A nanobody against an ATP synthase delta/epsilon subunit domain

The target is a bacterial ATP synthase F1 complex delta/epsilon subunit N-terminal domain-containing protein.

Target sequence: MKEFSLTVSSPDGNIFSGKAVFLSLRGADGDLAVLADHAPFVTSVQPCICCFELQDGTEKALRIGGGLLTVAKNNVTLLSSSCTEEKTE

Starting nanobody, numbered sequentially like the target: QVQLVESGGGLVQAGGTLKLSCAASGSIASFLRLAWYRQAPGKQRELVASILFNGYINYADSVKGRFTISKDNAENTLYLRMNSLKPEDTAVYYCKAFRRTPDSPSTYWGQGTQVTVSS

A model of the two together, with the target as the first chain:
Amino acid sequence: MKEFSLTVSSPDGNIFSGKAVFLSLRGADGDLAVLADHAPFVTSVQPCICCFELQDGTEKALRIGGGLLTVAKNNVTLLSSSCTEEKTE
Amino acid sequence: QVQLVESGGGLVQAGGTLKLSCAASGSIASFLRLAWYRQAPGKQRELVASILFNGYINYADSVKGRFTISKDNAENTLYLRMNSLKPEDTAVYYCKAFRRTPDSPSTYWGQGTQVTVSS
Repeated sequence: MKEFSLTVSSPDGNIFSGKAVFLSLRGADGDLAVLADHAPFVTSVQPCICCFELQDGTEKALRIGGGLLTVAKNNVTLLSSSCTEEKTE
Repeated sequence: QVQLVESGGGLVQAGGTLKLSCAASGSIASFLRLAWYRQAPGKQRELVASILFNGYINYADSVKGRFTISKDNAENTLYLRMNSLKPEDTAVYYCKAFRRTPDSPSTYWGQGTQVTVSS
């Protein structure tokens, strides 16, 4: 399964750095989903619950503020004004 | 609340073919991602294949070229066609569906179907 590198950062530092197979969040114009080898783009993001998945099926959820998502080849960077872990229930 | 029920598993000889189905109790057109996972005894669960709402598909390297994921929105069913099965493919296969409402992500899992490949 192809993975992408994911970095999630806020003013408090790096919240996550590792590999993921899927990421979903709310962009400026609605819901977004990212897989490996996604075409390059940059978009603003809205406050939302960002979800991403690791190769073993582990799901992570982060409550994020507004920010910027950058997708380039297999490097995905999320910069957010705030970022806290959300319970996965 | 969406329920997912897998079927189509069973015992098959190496080299054989099976087609798994995952029937959803509601519309699958609303899901951003549908996926098949598998877990062999004593091993970590692993992603086998996924399909996004826009038709993008990814496969695990171990199944690429042998397995095909597909969906039928009219029948609200996700499929996994498995060709050239190997003993290493023996596992419980799970269907997973992911969607978002504006404020909340939701993940749904099936209970699994056993696939056993004999040599």

Every structure and binding effect described here is a computational prediction, not a measurement.

The first round makes two mutations in the binder's CDR3. With Phe98→His + Thr107→Asn, the complex is predicted to be more tightly bound. His98 keeps the phenylalanine's contacts with target Phe22, Ser24 and Cys51 and adds a hydrogen bond to Ser24. Asn107 only grazes target Glu59, to which threonine was hydrogen-bonded. The new bond may outweigh the lost one, but neither mutation is tested alone. This variant becomes the working design.

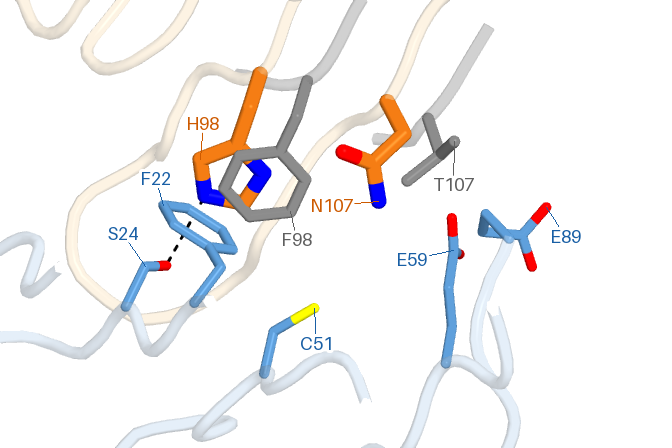
Phe98→His + Thr107→Asn near target Phe22, Ser24, Cys51 and Glu59, with old side chains gray, new ones orange and target residues blue. Each close-up shows one of several predicted models, with close polar atoms joined by dashes; only those that persist from model to model count as bonds in the text.

The expected effect on affinity of Arg100→Gln, also in CDR3, is strongly detrimental. Arginine lies along target Ser24 and Leu25, hydrogen-bonds to the backbone of Ser24 and Ile49, and forms a salt bridge with Asp31. Glutamine retains much of this, but loses the salt bridge and the Ser24 backbone bond. A long, positive side chain appears to matter here, and Arg100 stays.

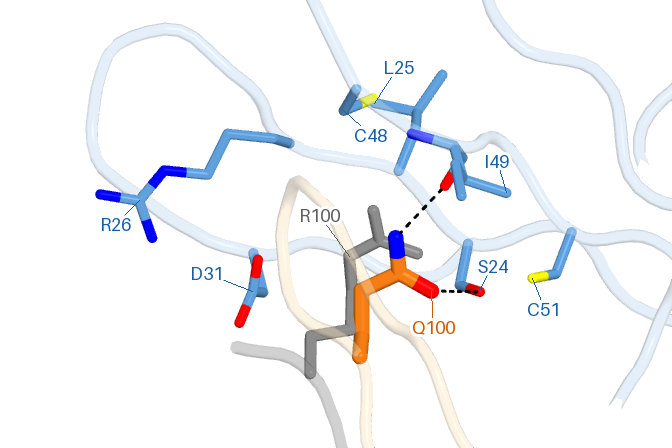
Arg100→Gln among target Ser24, Leu25, Asp31 and Ile49.

In CDR2, Asn58→Leu makes the binder stick less tightly in the prediction. The side chain moves from target Met1 to Lys2, Leu35 and Ala36. Some contacts form elsewhere, but binder His98 and Arg100 each lose a hydrogen bond to target Ser24. Leucine may gain its local fit at the expense of CDR3, and it is not kept.

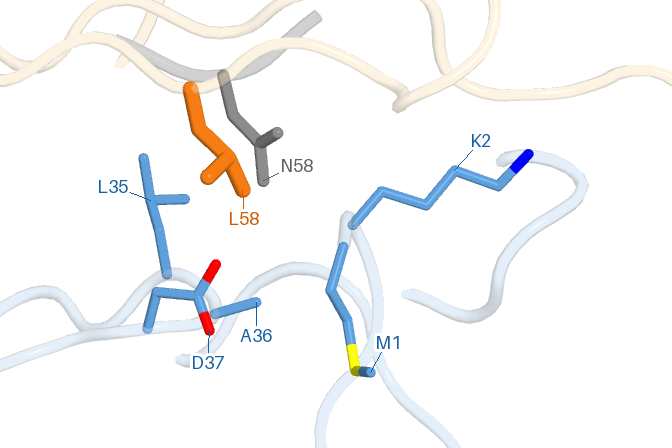
Asn58→Leu beside target Met1, Lys2, Leu35 and Ala36.

Introduced together, Tyr56→Lys + Arg100→Gln + Ser104→Arg are a large setback for predicted binding. In CDR2, position 56 trades target His38 for Leu35. In CDR3, Arg104 finds no lasting partner where serine brushed target Ile49, and Gln100 again lacks the bridge to Asp31. Since Gln100 is costly by itself, this rejected variant says little about the other two mutations.

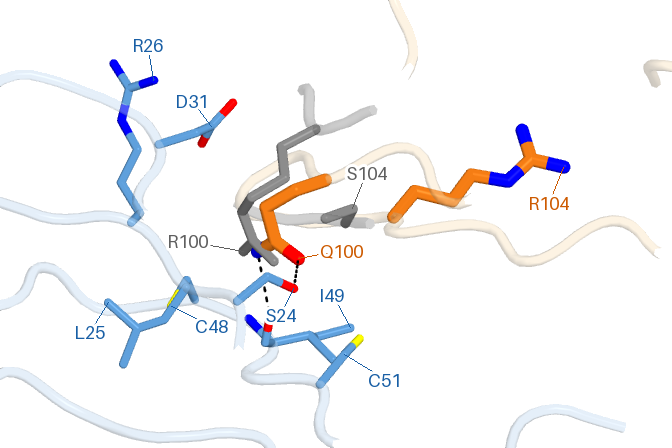
Arg100→Gln + Ser104→Arg, shown with target Ser24, Leu25, Asp31 and Ile49.

For Leu52→Ile + Thr101→Asn + Asn107→His, the computed change in binding is a steep decrease. The variant cannot be placed reliably on the target, so its contacts are unknown. Leu52 of CDR2 had rested against target Ala33 and Leu35, while the two CDR3 residues only skimmed Asp31 and Glu59. Isoleucine's branch near the backbone may fit poorly, though the cause is not isolated. The working design stands.

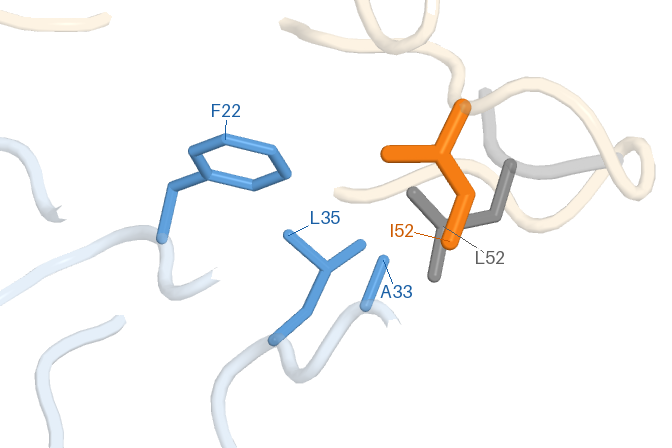
Leu52→Ile near target Phe22, Ala33 and Leu35.

Carrying Arg33→Phe + Tyr59→Phe, the nanobody is expected to bind more loosely than the working design. Phe33, in CDR1, keeps contact with target Phe22 and reaches Leu35, but gives up arginine's salt bridge with Glu53. In CDR2, position 59 loses a faint contact with target Met1. The added hydrophobic contact may not repay the loss of a polar partner for Glu53, and the pair is dropped.

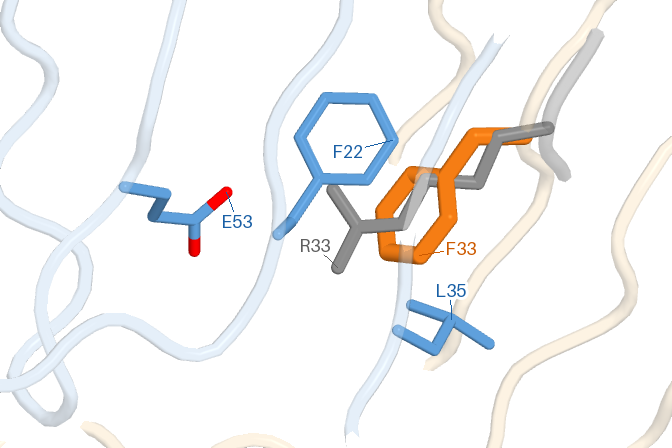
Arg33→Phe beside target Phe22, Leu35 and Glu53.

With Leu32→Gly + Leu52→Trp, the modelled complex seems far more loosely bound, and no dependable binding geometry emerges. Leu32 of CDR1 had covered target Asp31 and Ala33, next to the patch held by Leu52. Glycine removes one side chain and tryptophan greatly enlarges the other, so either could spoil the fit. Both leucines stay.

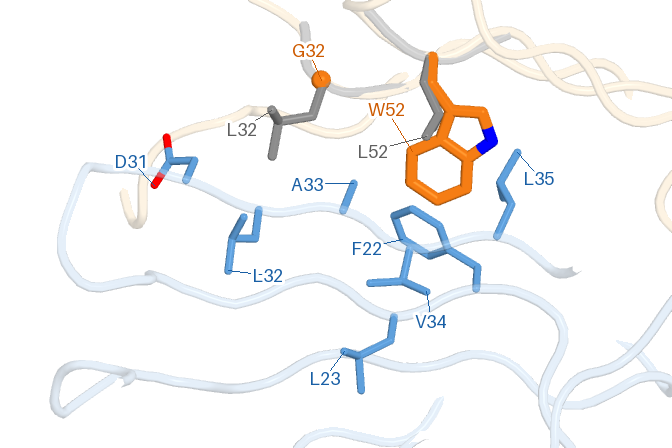
Leu32→Gly + Leu52→Trp laid onto the earlier design's pose, near target Asp31, Ala33 and Leu35.

The predicted effect of Leu52→Trp + Arg100→Tyr on affinity is severely detrimental. The variant's position on the target is uncertain, leaving no new contacts to interpret. Tyrosine cannot replace arginine's charge opposite target Asp31, and tryptophan may crowd Ala33 and Leu35. Neither is retained.

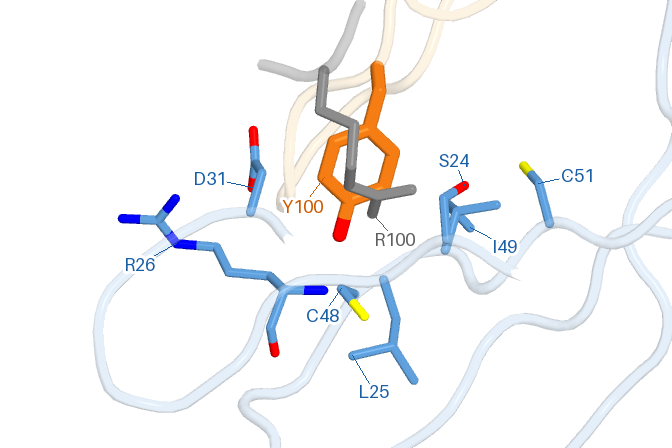
Arg100→Tyr with target Ser24, Leu25, Asp31 and Ile49.

Put simply, Arg33→Tyr makes the binder stick far more tightly in the prediction. The salt bridge with target Glu53 gives way to a hydrogen bond, and the ring lies against Phe22, Leu35 and Glu53 itself. Tyrosine seems to satisfy both the hydrophobic patch and the carboxylate at its edge. Elsewhere, binder Gln44 gains a hydrogen bond to target Gln55, and binder Leu52 and Asn58 reach Val34 and Leu35. Tyr33 enters the working design.

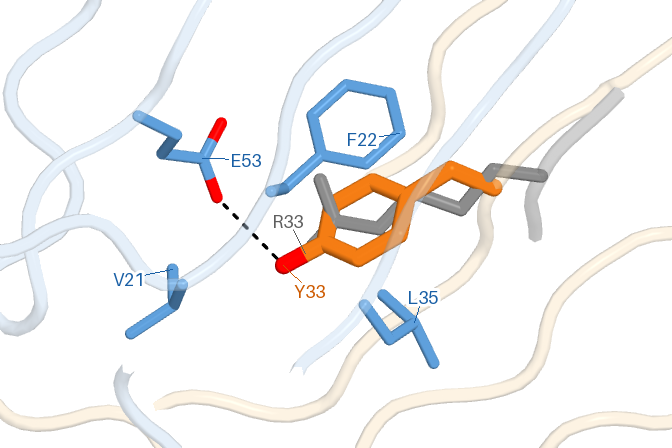
Arg33→Tyr beside target Val21, Phe22, Leu35 and Glu53.

Introduced into this design, Tyr33→Phe + Tyr59→Phe + Ser104→Thr are a major setback for computed binding. Phe33 still meets target Phe22 and Leu35 but lets go of Glu53, while positions 59 and 104 remain marginal. The binder's framework also loosens, with Tyr37 leaving target Asp56 and Gly57, although binder Asp61 gains a salt bridge with Lys2. The result suggests that the Tyr33 hydroxyl matters, without isolating it, and the variant is discarded.

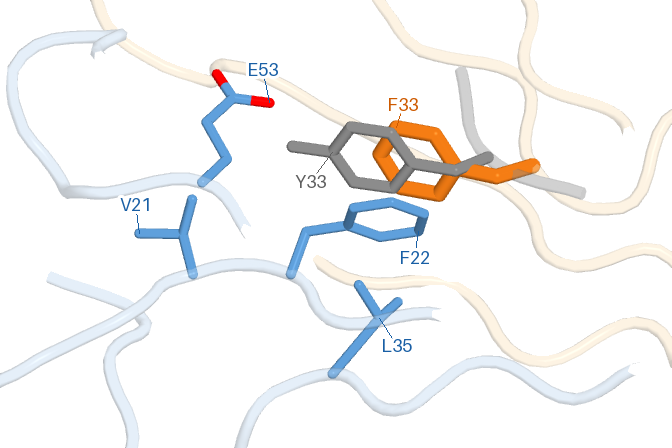
Tyr33→Phe beside target Phe22, Leu35 and Glu53.

For Phe53→Arg in CDR2, the predicted change in binding is a large decrease. Phenylalanine had no stable contact with the target, and arginine only brushes Asp31. Binder Tyr33, Tyr37 and Gln44 lose contacts with target Glu53, Asp56 and Gln55, respectively. The local contacts do not explain this, though Phe53 may support the shape of its loop. It stays.

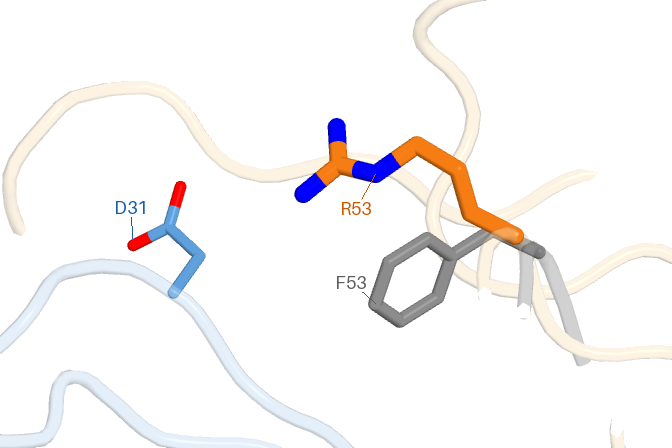
Phe53→Arg near target Asp31.

Carrying Tyr33→Arg + Tyr59→Ser + Pro102→Asp, the nanobody is expected to bind far more loosely. Arg33 recovers the salt bridge with target Glu53 but abandons Leu35, and binder Gln44 loses its hold on Gln55 and Asp56. Ser59 and, in CDR3, Asp102 make only glancing contacts. Undoing Tyr33 could account for much of the loss, and the working design is unchanged.

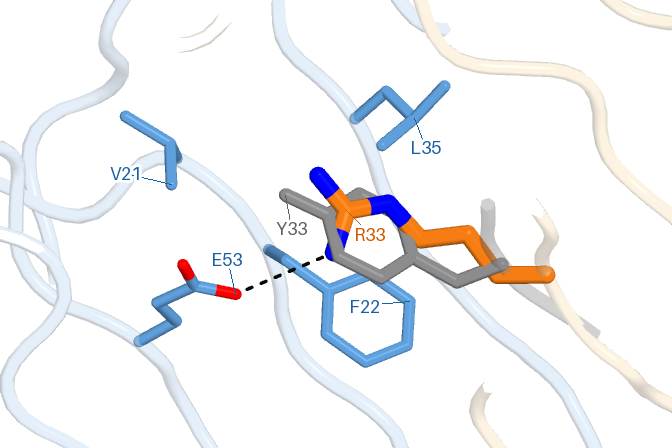
Tyr33→Arg beside target Phe22, Leu35 and Glu53.

With Asn58→Val + His98→Phe + Pro105→Thr, the modelled complex seems more tightly bound. Val58 gives up a hydrogen bond to the backbone of target Ala36 and sits against Lys2 and Leu35. Nearby, binder Tyr56 shifts from His38 to Leu35 and bonds to the backbone of Ala36 and Asp37. In CDR3, Phe98 keeps its packing without the Ser24 hydrogen bond, and Thr105 covers target Ile49 and Cys51 as proline did. Compact valine may suit this site better than leucine, but the background differs and no single mutation can be credited. All three are carried forward.

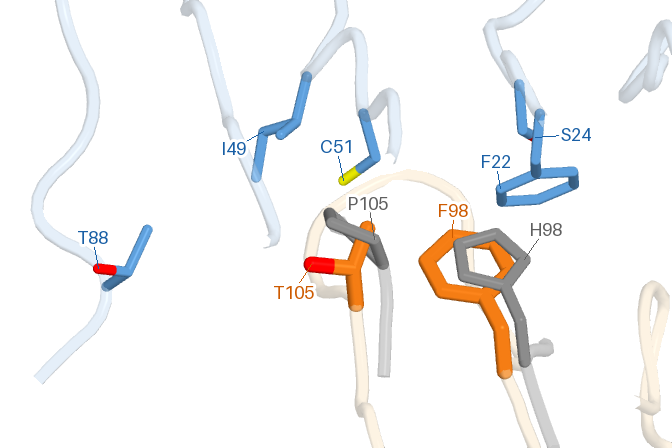
His98→Phe + Pro105→Thr against target Phe22, Ser24, Ile49 and Cys51.

From Tyr56→Ala + Tyr59→Leu, essentially no effect on affinity is expected. Ala56 loses the bonds to the backbone of target Ala36 and Asp37 and scarcely reaches Leu35, while position 59 still just grazes Lys2. Those bonds at the rim may be worth little, perhaps because water can replace them. The working design keeps both tyrosines.

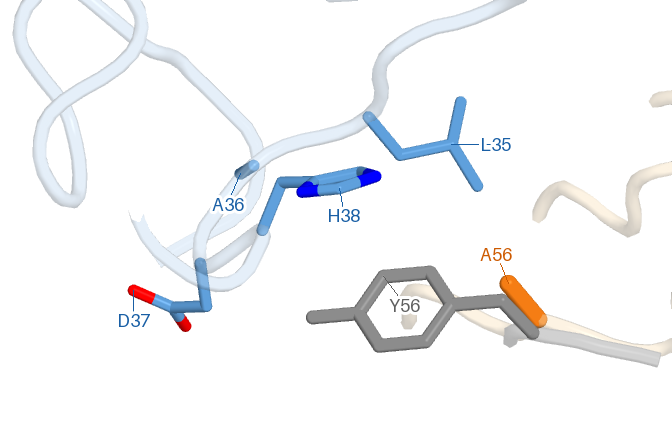
Tyr56→Ala near target Leu35, Ala36, Asp37 and His38.

In the prediction, Tyr33→His + Leu52→Ser + Val58→Leu make the binder stick far less tightly, with no trustworthy placement on the target. All three original side chains met target Leu35, and Tyr33 and Leu52 also shared Phe22. Smaller, more polar residues at 33 and 52 plausibly leave this hydrophobic patch poorly covered. The set is rejected.

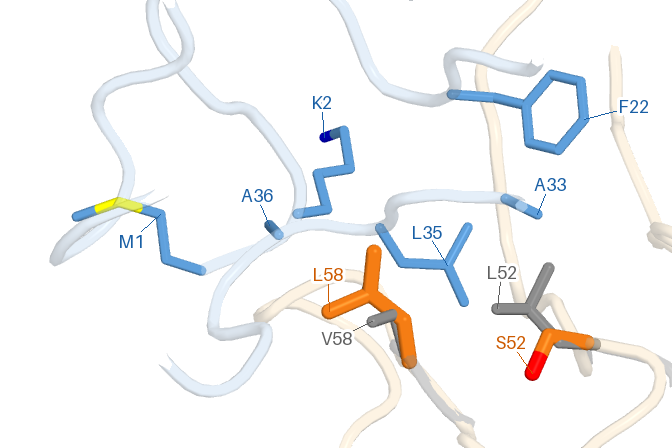
Leu52→Ser + Val58→Leu, shown with target Lys2, Phe22, Ala33 and Leu35.

Introduced at the base of CDR3, Lys96→Asp is a large setback for predicted binding. Lysine forms salt bridges with target Glu53 and Glu59, whereas aspartate puts a like charge beside Glu53. Binder Tyr33 and Tyr37 lose contacts with that glutamate, and a new hydrogen bond to it from Asn107 does not compensate. Charge repulsion is the likely cause, and Lys96 stays.

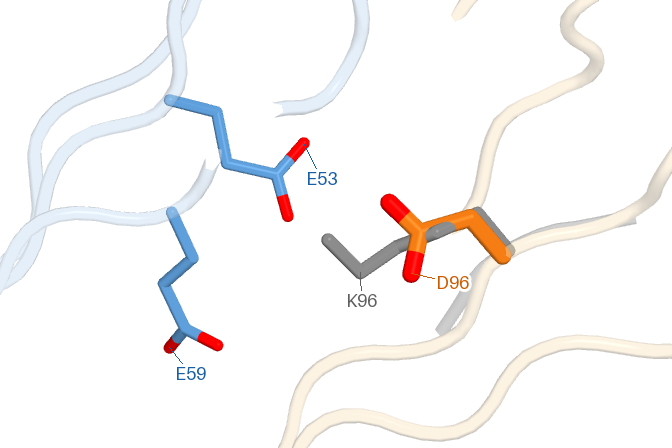
Lys96→Asp beside target Glu53 and Glu59.

The best design overall is the working design from the thirteenth round. It differs from the start by Arg33→Tyr + Asn58→Val + Pro105→Thr + Thr107→Asn, with position 98 back at phenylalanine. Its interface is modelled with confidence, and it is predicted to bind far more tightly than the starting nanobody.

Final sequence: QVQLVESGGGLVQAGGTLKLSCAASGSIASFLYLAWYRQAPGKQRELVASILFNGYIVYADSVKGRFTISKDNAENTLYLRMNSLKPEDTAVYYCKAFRRTPDSTSNYWGQGTQVTVSS

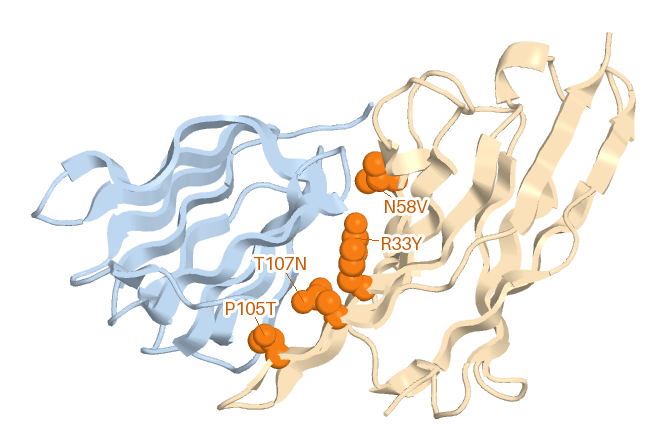
The final complex, with the target pale blue, the binder pale orange and side chains that differ from the start as orange spheres.

The predictions favor a binder that covers the hydrophobic patch at target Phe22 and Leu35 while pairing with the surrounding acidic residues. Tyrosine at binder position 33 does both, offering a ring to the patch and a hydroxyl to Glu53. Lys96 supplies positive charge for target Glu53 and Glu59, and Arg100 for Asp31. Leucine is favored at 52, although its replacements are only tested alongside other mutations. The binder's framework residues Tyr37, Gln44, Arg45 and Leu47 complete the interface around target Glu53 to Gly57.

There appears to be more latitude elsewhere in the binder: phenylalanine or histidine at 98, proline or threonine at 105, asparagine or valine at 58, and non-aromatic residues at 56 and 59. The predictions argue against an acid at 96, removing the charge at 100, an aromatic ring without the hydroxyl at 33, leucine at 58, and arginine in place of Phe53, even though that phenylalanine makes no stable contact with the target.